Designing a nanobody against an iron-sulfur cluster carrier protein

The target is an iron-sulfur cluster carrier protein, or possibly one domain of it.

Target sequence: MSKEPEDVRLSVIDERIKDVKNIIAVSSGKGGVGKSLVASALSLSLARRGYRVGLFDLDLTSPSTHIILNVGETQPIEDKGIVPPKIHGISYMSITYYSGDHPTPLRGQEFSNALIELMAITRWGDLDFLLIDMPPGISDATLDIIRFIKRAKFLIITTPSKLAFETVRKLIELLLDLHVEIIGIVENMKLKKSDFIKINMDKLGVRYLGEIKFDEDLEEALGDVDKFSETDFFKKIEEIAEEILKTLASGAQ

Starting nanobody: QVQLVESGGGLVQAGGSLRLSCAASGRTDDIDYMGWFRQAPGKEREIVGAINWLVGVTYYADSVRGRVTISRDYAQNTVYLQMNSLKPEDTAVYYCAAREGFVLVILFGRVKNLYWGQGTQVTVSS

Here is the predicted structure of the unmutated complex.
């Protein structure tokens, strides 16, 4: 019985995303690594290049994409499903649109049900890229994405520390064991020259997409996408976007 | 127009079980959620539970969680409410409701623009 309901859910979700060319799960081994900043900047970069881009924020614990992109009071529209609003050229959806009045946080099965339902009802339309800003770490959301969105490819965000490496290594090993495609890794918040992360990614056979220096001016740019796009952080994201396009082999859209 | 017809209400002893049915007719192709509300004498109407018609995800109010199950029959355009371990406080008029448009099943009790059935009485004797 459980397989039959899951098979139906897989078929429904597959139909909803059939016109999405690339699905990128932006993930990290832990919080505090700038994952949502990378997801937001990458979405904005690709949209400004003329790609059709969606951004799906799944982080209920520390949602930040709405601040970074200054989403404001914009809401989805009902049209035989939920149509995401366009924010700076990005089709934007957040799990928080539908959990805000819930008296308790979504947990375990309730989170999985919300994810499945949102994936089934959101009308993304034709997209070149759908970026999913994952909750940090290895979580039920990680397993749900792997299970229900088999086309998803993982982009991993880490920082230079050895402690950060240990958490991201476990995520990478899980993805490799499950034969999930990893686009590569981005080393964020770099302060000192070090090859530690790059060397270790090479040992694991994971593409190193680049590093982003710590940017002390970034906080002041949040909520103003023009200022955000002028930061050194964003300029480096533009270069990483080019590397991602090369890696996707489909000729990228 | 969507029309909803409840059936299966009646008198039952405490601890017993009852199965309510709600058949949808008319323009049912656009129905995305179905669910159940109840209204006891002197009380406000409250959500019992709901089901996303497309993917079968369900929600149940805390007052009935563990004692009720919502299921659907695609061929009959029918939603069921199976109630077990009934208590006198479950005595109410039970209403079937349906909605066009998706929001999330957990929000079904808080949304507007529902189609409503006429209700069916459930009485649980002590």
């Amino acid at each position: 019985m459980s397989k039959e309901p899951e098979d139906v859910r897989l078929s429904v979700i597959d139909e909803r995303i059939k016109d999405v060319k690339n699905i990128i799960a932006v993930s990290s081994g832990k919080g505090g690594v700038g994952k949502s900043l990378v997801a937001s900047a990458l979405s904005l970069s690709l949209a400004r290049r003329g790609y059709r881009v969606g951004l799906f924020d799944l982080d209920l614990t520390s949602p930040s994409t709405h601040i970074i992109l200054n989403v404001g009071e914009t809401q989805p529209i009902e049209d035989k499903g939920i149509v995401p609003p366009k924010i700076h050229g990005i089709s934007y959806m957040s799990i928080t649109y539908y959990s805000g009045d819930h008296p308790t946080p979504l947990r375990g099965q309730e989170f999985s049900n919300a994810l499945i339902e949102l994936m089934a009802i959101t009308r993304w339309g034709d997209l070149d890229f759908l970026l999913i800003d994952m909750p940090p770490g290895i979580s039920d959301a990680t397993l749900d994405i792997i299970r229900f969105i088999k086309r998803a490819k993982f982009l991993i965000i880490t920082t230079p520390s050895k402690l950060a490496f240990e958490t991201v290594r476990k995520l990478i090993e899980l993805l490799l064991d499950l034969h999930v495609e990893i686009i590569g890794i981005v080393e964020n918040m770099k302060l000192k020259k070090s090859d530690f992360i790059k060397i270790n990614m090479d040992k694991l056979g994971v593409r190193y997409l680049g590093e982003i220096k710590f940017d002390e001016d970034l906080e002041e740019a949040l909520g103003d996408v023009d200022k955000f796009s002028e930061t050194d952080f964003f300029k480096k994201i533009e270069e990483i976007a080019e590397e991602i396009l090369k890696t996707l082999a489909s000729g990228a859209q | 127009q969507v029309q909803l017809v409840e059936s299966g209400g009646g008198l039952v002893q405490a601890g017993g079980s009852l199965r309510l049915s709600c058949a949808a007719s008319g323009r049912t192709d656009d129905i995305d959620y179905m669910g159940w509300f109840r209204q006891a004498p002197g009380k406000e109407r409250e959500i019992v539970g709901a089901i996303n018609w497309l993917v079968g995800v369900t929600y149940y109010a805390d007052s009935v969680r563990g004692r009720v199950t919502i299921s659907r029959d695609y061929a009959q355009n029918t939603v069921y409410l199976q109630m077990n371990s009934l208590k006198p406080e479950d005595t109410a008029v039970y209403y079937c409701a349906a909605r066009e448009g998706f929001v999330l099943v957990i929000l079904f009790g808080r949304v507007k623009n529902l189609y409503w059935g006429q209700g069916t009485q459930v009485t649980v004797s002590s």

The site combines helical surfaces, including the target's Pro5 to Arg16 and Glu110 to Ile121, with loop residues such as Glu78, His102 and Leu106. Numbering is sequential along each chain rather than by antibody convention, and every replacement is in the binder. All structures here are computed, and every verdict on binding comes from a prediction about the interface, not a measurement.

1. What happens with glutamine in place of Tyr33, phenylalanine in place of Asn52, arginine in place of Leu104 and leucine in place of Arg110? Tyr33 (CDR1) and Asn52 (CDR2) hydrogen-bond to the target's Glu117. In CDR3, Leu104 rests against the target's Tyr98, Glu117 and Leu118, while Arg110 hydrogen-bonds to its Asp101 backbone. The variant is predicted to bind far worse than the start and has no reliable pose. Lost hydrogen bonds or a buried charge could be responsible, but no replacement can be singled out.

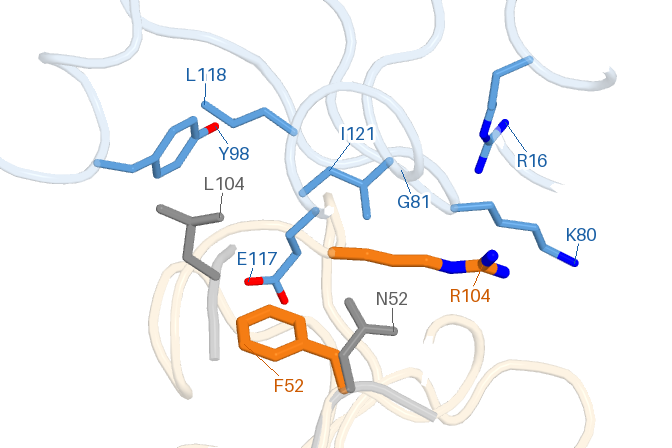
Arginine at 104 and phenylalanine at 52, overlaid on the starting pose near the target's Tyr98, Glu117 and Leu118, with old side chains gray, new ones orange and target residues blue. These views use one predicted model apiece and draw its polar contacts as dashes; the text counts only contacts that most of the models share.

2. How does phenylalanine in place of Leu54 fare? This CDR2 leucine lies against the target's Val12. The replacement is computed to be unfavorable, and the start remains the running best. The binder's placement becomes uncertain, perhaps because a rigid ring fits this spot less well than leucine.

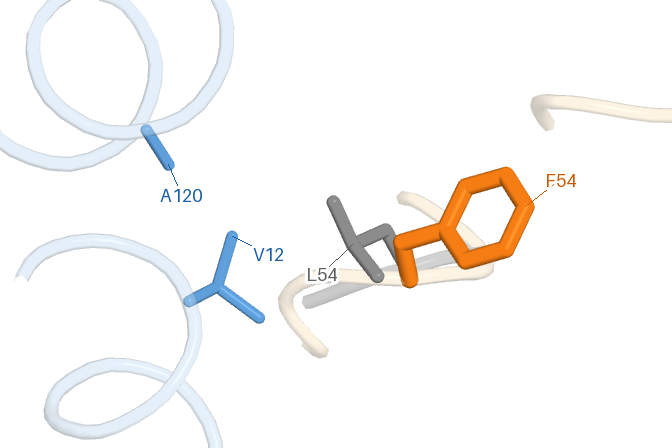
Phenylalanine in place of Leu54, with the target's Val12 and Ala120.

3. What about valine in place of Tyr33, aspartate in place of Asn52, tyrosine in place of Phe102 and serine in place of Leu104? The first two positions hydrogen-bond to the target's Glu117; Phe102, in CDR3, touches its Gly81 and Ile121, and Leu104 its Tyr98, Glu117 and Leu118. The combination is predicted to be severely damaging and is dropped. Without a dependable pose, charge repulsion at Glu117 and lost nonpolar packing are only possible causes.

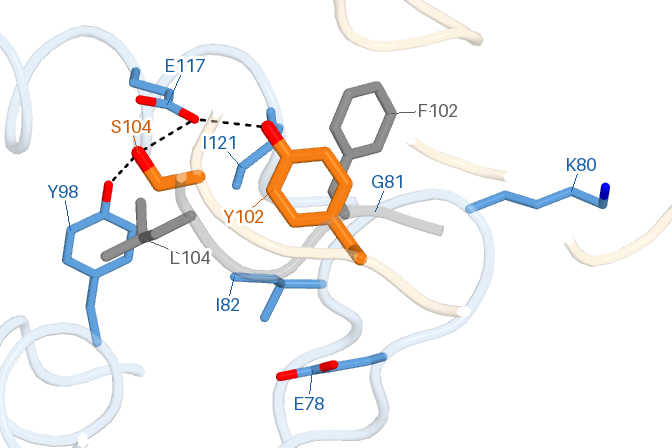
Tyrosine at 102 and serine at 104, near the target's Ile82, Tyr98 and Ile121.

4. How does CDR3 take phenylalanine in place of Arg99, isoleucine in place of both Val103 and Leu104, and lysine in place of Arg110? Arg99 forms a salt bridge with the target's Glu78, and Val103 grazes its Ile82 and Ile121. Leu104 and Arg110 hold their starting contacts around the target's Tyr98 and Asp101. Predicted binding is much worse, so the start stands. No trustworthy pose emerges. Phenylalanine cannot form the salt bridge, though the three conservative replacements may also contribute.

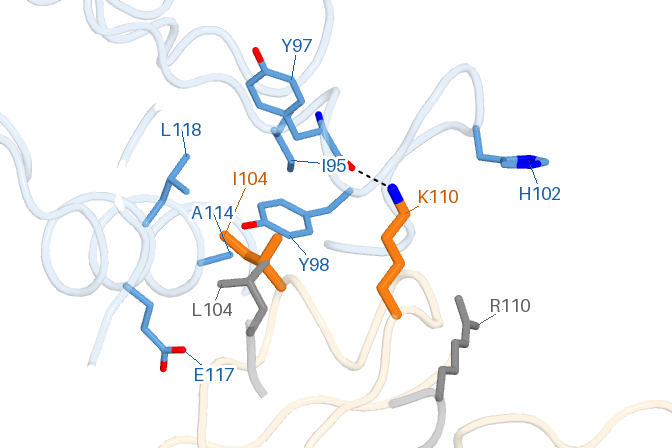
Isoleucine at 104 and lysine at 110, near the target's Tyr98, His102 and Leu118.

5. What does proline in place of Arg110 do alone? The arginine hydrogen-bonds to the backbone of the target's Asp101. This replacement is predicted to be very harmful and is discarded, its pose unresolved. Proline removes a long polar side chain and constrains the backbone, so it may disturb the shape of CDR3 as well as the contact.

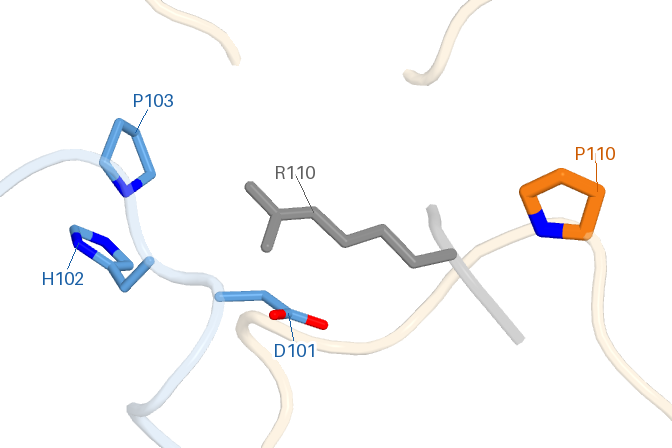
Proline in place of Arg110, overlaid on the starting pose beside the target's Asp101, His102 and Pro103.

6. What follows from histidine in place of Tyr33, threonine in place of Val57, and methionine in place of both Phe102 and Leu104? Tyr33 bonds to the target's Glu117, Val57 in CDR2 touches its Asn113, and the CDR3 pair covers a patch including its Tyr98 and Ile121. The set is computed to be strongly unfavorable and is not kept. With no credible pose, contacts cannot explain the loss.

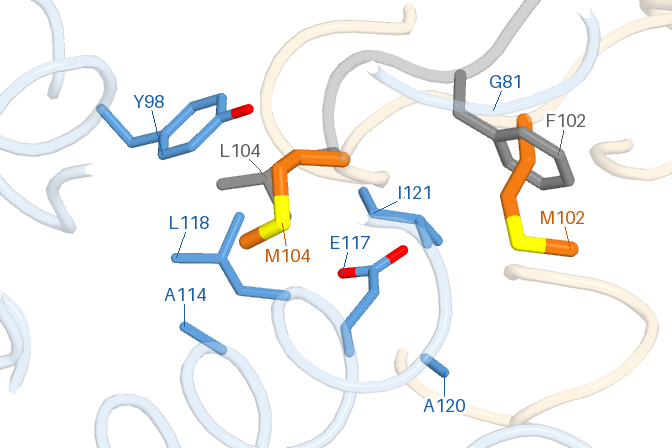
Methionines at 102 and 104, near the target's Tyr98, Leu118 and Ile121.

7. What is the effect of leucine in place of Val57? The valine packs only against the target's Asn113. The variant is predicted to bind better and becomes the running best. Leu57 meets the target's Arg9, Asn113, Ile116 and Glu117, while the binder's Leu104 gains the target's Ala114 and its Ile106 gains the target's Leu106. The longer side chain probably fills space between two helices that valine cannot reach.

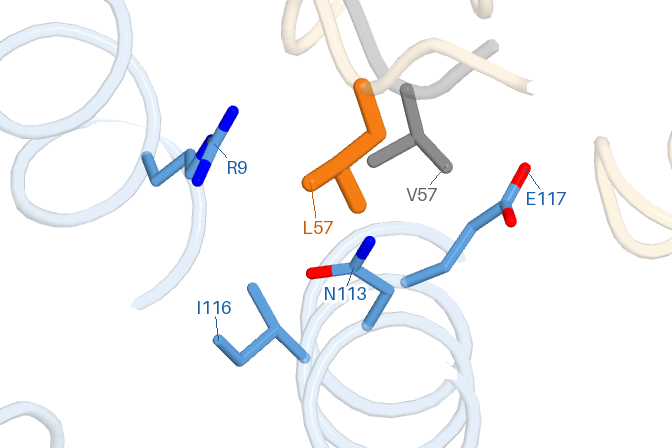
Leucine in place of Val57, with the target's Arg9, Asn113, Ile116 and Glu117.

8. How does the design respond to alanine in place of Leu54, which touches the target's Val12? The replacement is predicted to be harmful, leaving the running best unchanged. Ala54 makes no lasting contact, and the neighboring Val55 also loses its hold on the target's Val12. Since phenylalanine also fares worse, this spot seems to favor leucine's intermediate size and shape.

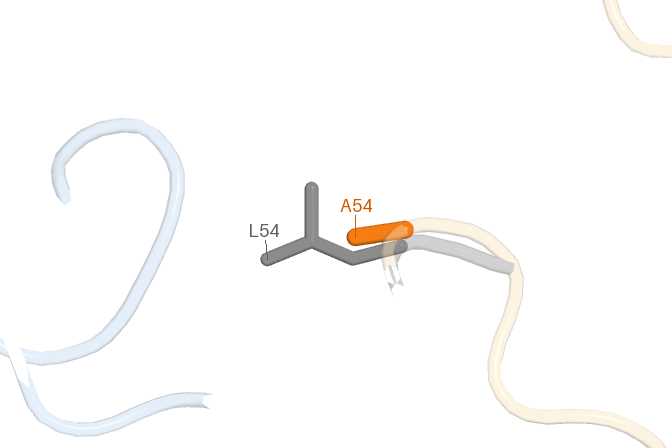
Alanine in place of Leu54, with the earlier binder overlaid and no target residue in view.

9. What comes of lysine in place of both Asn52 and Arg110, glutamine in place of Ile106 and phenylalanine in place of Leu107? Asn52 hydrogen-bonds to the target's Glu117. In CDR3, Ile106, Leu107 and Arg110 now touch the target's Leu106, His102 and Pro103, respectively. Together the replacements are predicted to be highly damaging, and none is retained. The pose is too uncertain to assign blame, but offering a positive charge to Glu117 does not rescue this combination.

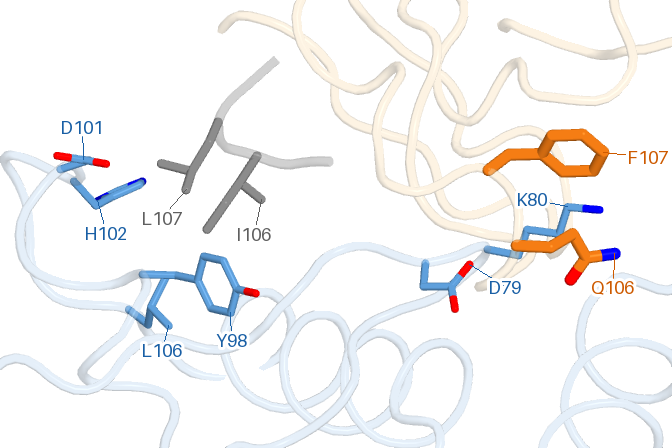
Glutamine at 106 and phenylalanine at 107, overlaid on the earlier pose near the target's Tyr98, His102 and Leu106.

10. What results from isoleucine in place of both Val55 and Val105, leucine in place of Gly56 and glycine in place of Ile106? In CDR2, Val55 packs against the target's Arg9 and Val12 and makes a backbone hydrogen bond with Arg9, which Gly56 only brushes. In CDR3, Val105 packs and hydrogen-bonds at the target's Glu117, and Ile106 touches its Leu106. The set is computed to be favorable, and all four enter the running best.

The pose shifts, with both backbone bonds preserved. Ile55 adds the target's Glu117 and Ala120, Leu56 reaches its Pro5 and makes a backbone bond with Arg9, and Ile105 adds its Asn113; Gly106 scarcely touches the target. The binder's Phe102 trades the target's Gly81 for Tyr98, Glu117 and Leu118, while Asn52 and Leu104 lose some packing. Broader nonpolar coverage of the helices plausibly explains the gain, though the credit cannot be divided.

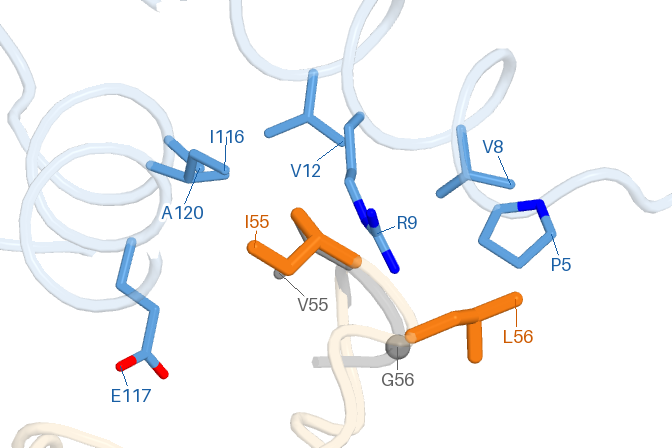
Isoleucine at 55 and leucine at 56, with the target's Pro5, Arg9, Val12 and Ala120.

11. What about glycine in place of Leu107? This CDR3 leucine nestles against the target's His102 and Leu106. The variant is predicted to bind much worse, lacks a settled pose and is set aside. Removing the side chain probably costs that packing, and a second consecutive glycine may leave the loop too flexible.

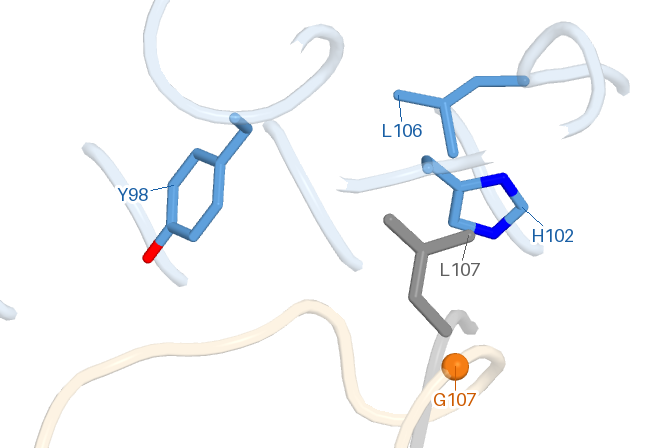
Glycine in place of Leu107, with the target's Tyr98, His102 and Leu106.

12. How does the binder fare with histidine in place of each of Asn52, Tyr59 and Phe102, plus serine in place of Arg110? Asn52 and Tyr59, both in CDR2, hydrogen-bond to the target's Glu117 and Glu110, respectively. Phe102 contacts the target's Ile82, Tyr98, Glu117, Leu118 and Ile121, and Arg110 leans on its His102. The computed result is highly unfavorable, so the running best holds. No firm pose is found. Histidine may be too polar for the patch under Phe102, but any of the four could matter.

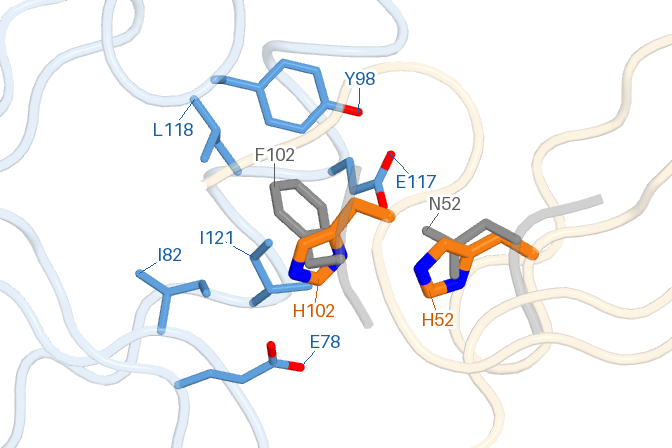
Histidines at 102 and 52, near the target's Ile82, Tyr98, Glu117 and Ile121.

13. What does phenylalanine in place of Leu104 bring? The leucine now sits against the target's Tyr98 and Ala114. The replacement is predicted to be damaging and is not adopted. The ring keeps both partners and adds the target's Ile95, Ser99, Leu106 and Leu118. However, the binder's Tyr33 stops packing against the target's Glu117, and Ile55 and Leu56 lose their backbone bonds to its Arg9. The extra bulk may pry the binder away from contacts elsewhere.

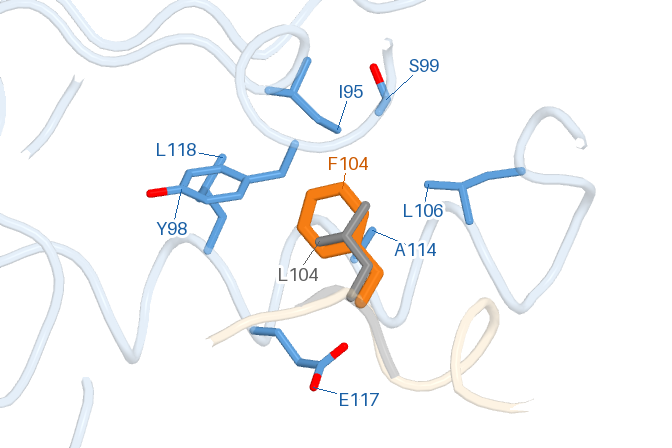
Phenylalanine in place of Leu104, with the target's Ile95, Tyr98, Leu106, Ala114 and Leu118.

14. What changes with phenylalanine in place of Leu56? The leucine touches the target's Pro5 and makes a backbone hydrogen bond with its Arg9. The replacement is predicted to be tolerated, with about the same binding, and leucine stays. Phe56 keeps the bond and packs against the target's Val8 instead, apparently exchanging one nonpolar contact for a comparable one.

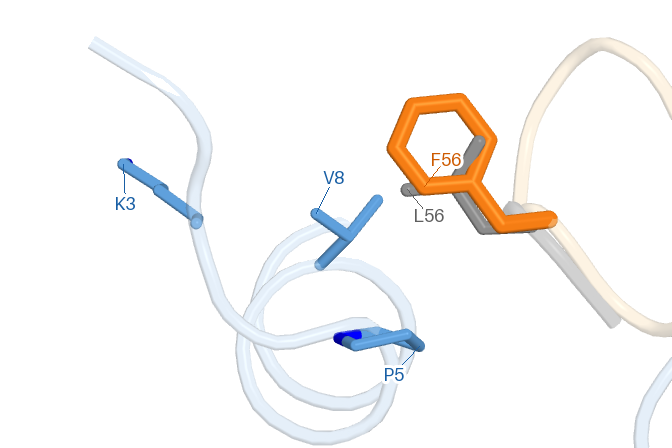
Phenylalanine in place of Leu56, with the target's Lys3, Pro5 and Val8.

The best design overall is variant 10, carrying Ile55, Leu56, Leu57, Ile105 and Gly106. It is predicted to bind far better than the start, with moderate confidence in the modelled interface.

Final nanobody: QVQLVESGGGLVQAGGSLRLSCAASGRTDDIDYMGWFRQAPGKEREIVGAINWLILLTYYADSVRGRVTISRDYAQNTVYLQMNSLKPEDTAVYYCAAREGFVLIGLFGRVKNLYWGQGTQVTVSS

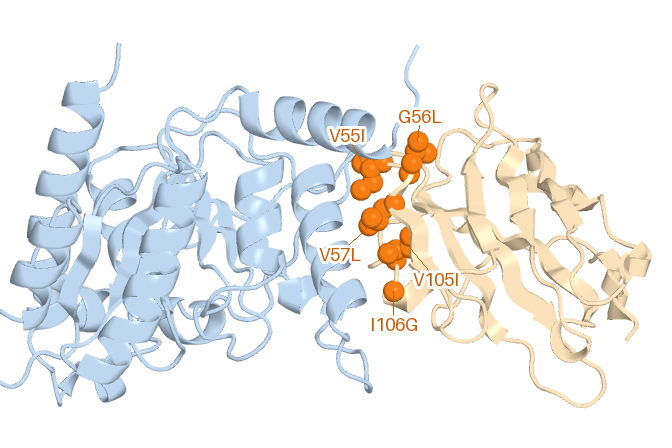
The final complex, with the target pale blue, the binder pale orange and side chains that differ from the start as orange spheres.

For this target, the predictions favor nonpolar side chains fitted around a few hydrogen bonds. In CDR2, that means leucine at 54 against the target's Val12, leucine at 57 near its Arg9 and Asn113, and isoleucine at 55 with leucine or phenylalanine at 56, both backbone-bonded to Arg9. In CDR3, Phe102 and Leu104 cover the patch around the target's Tyr98, and Leu107 meets its His102 and Leu106.

The target's Glu117 is the polar hub, bonded by the binder's Tyr33, Asn52 and Ile105 backbone. The binder's Tyr59 bonds to the target's Glu110, and its framework Asp62 pairs with the target's Arg107, although none of these polar contacts is tested alone. The binder's Asp32 remains near the target's like-charged Glu78, an untested possible weakness.

The predictions argue against alanine at 54, phenylalanine at 54 or 104, glycine at 107 and proline at 110, and against changing several hydrogen-bonding and packing anchors at once. They favor added bulk only where it fits without costing contacts elsewhere.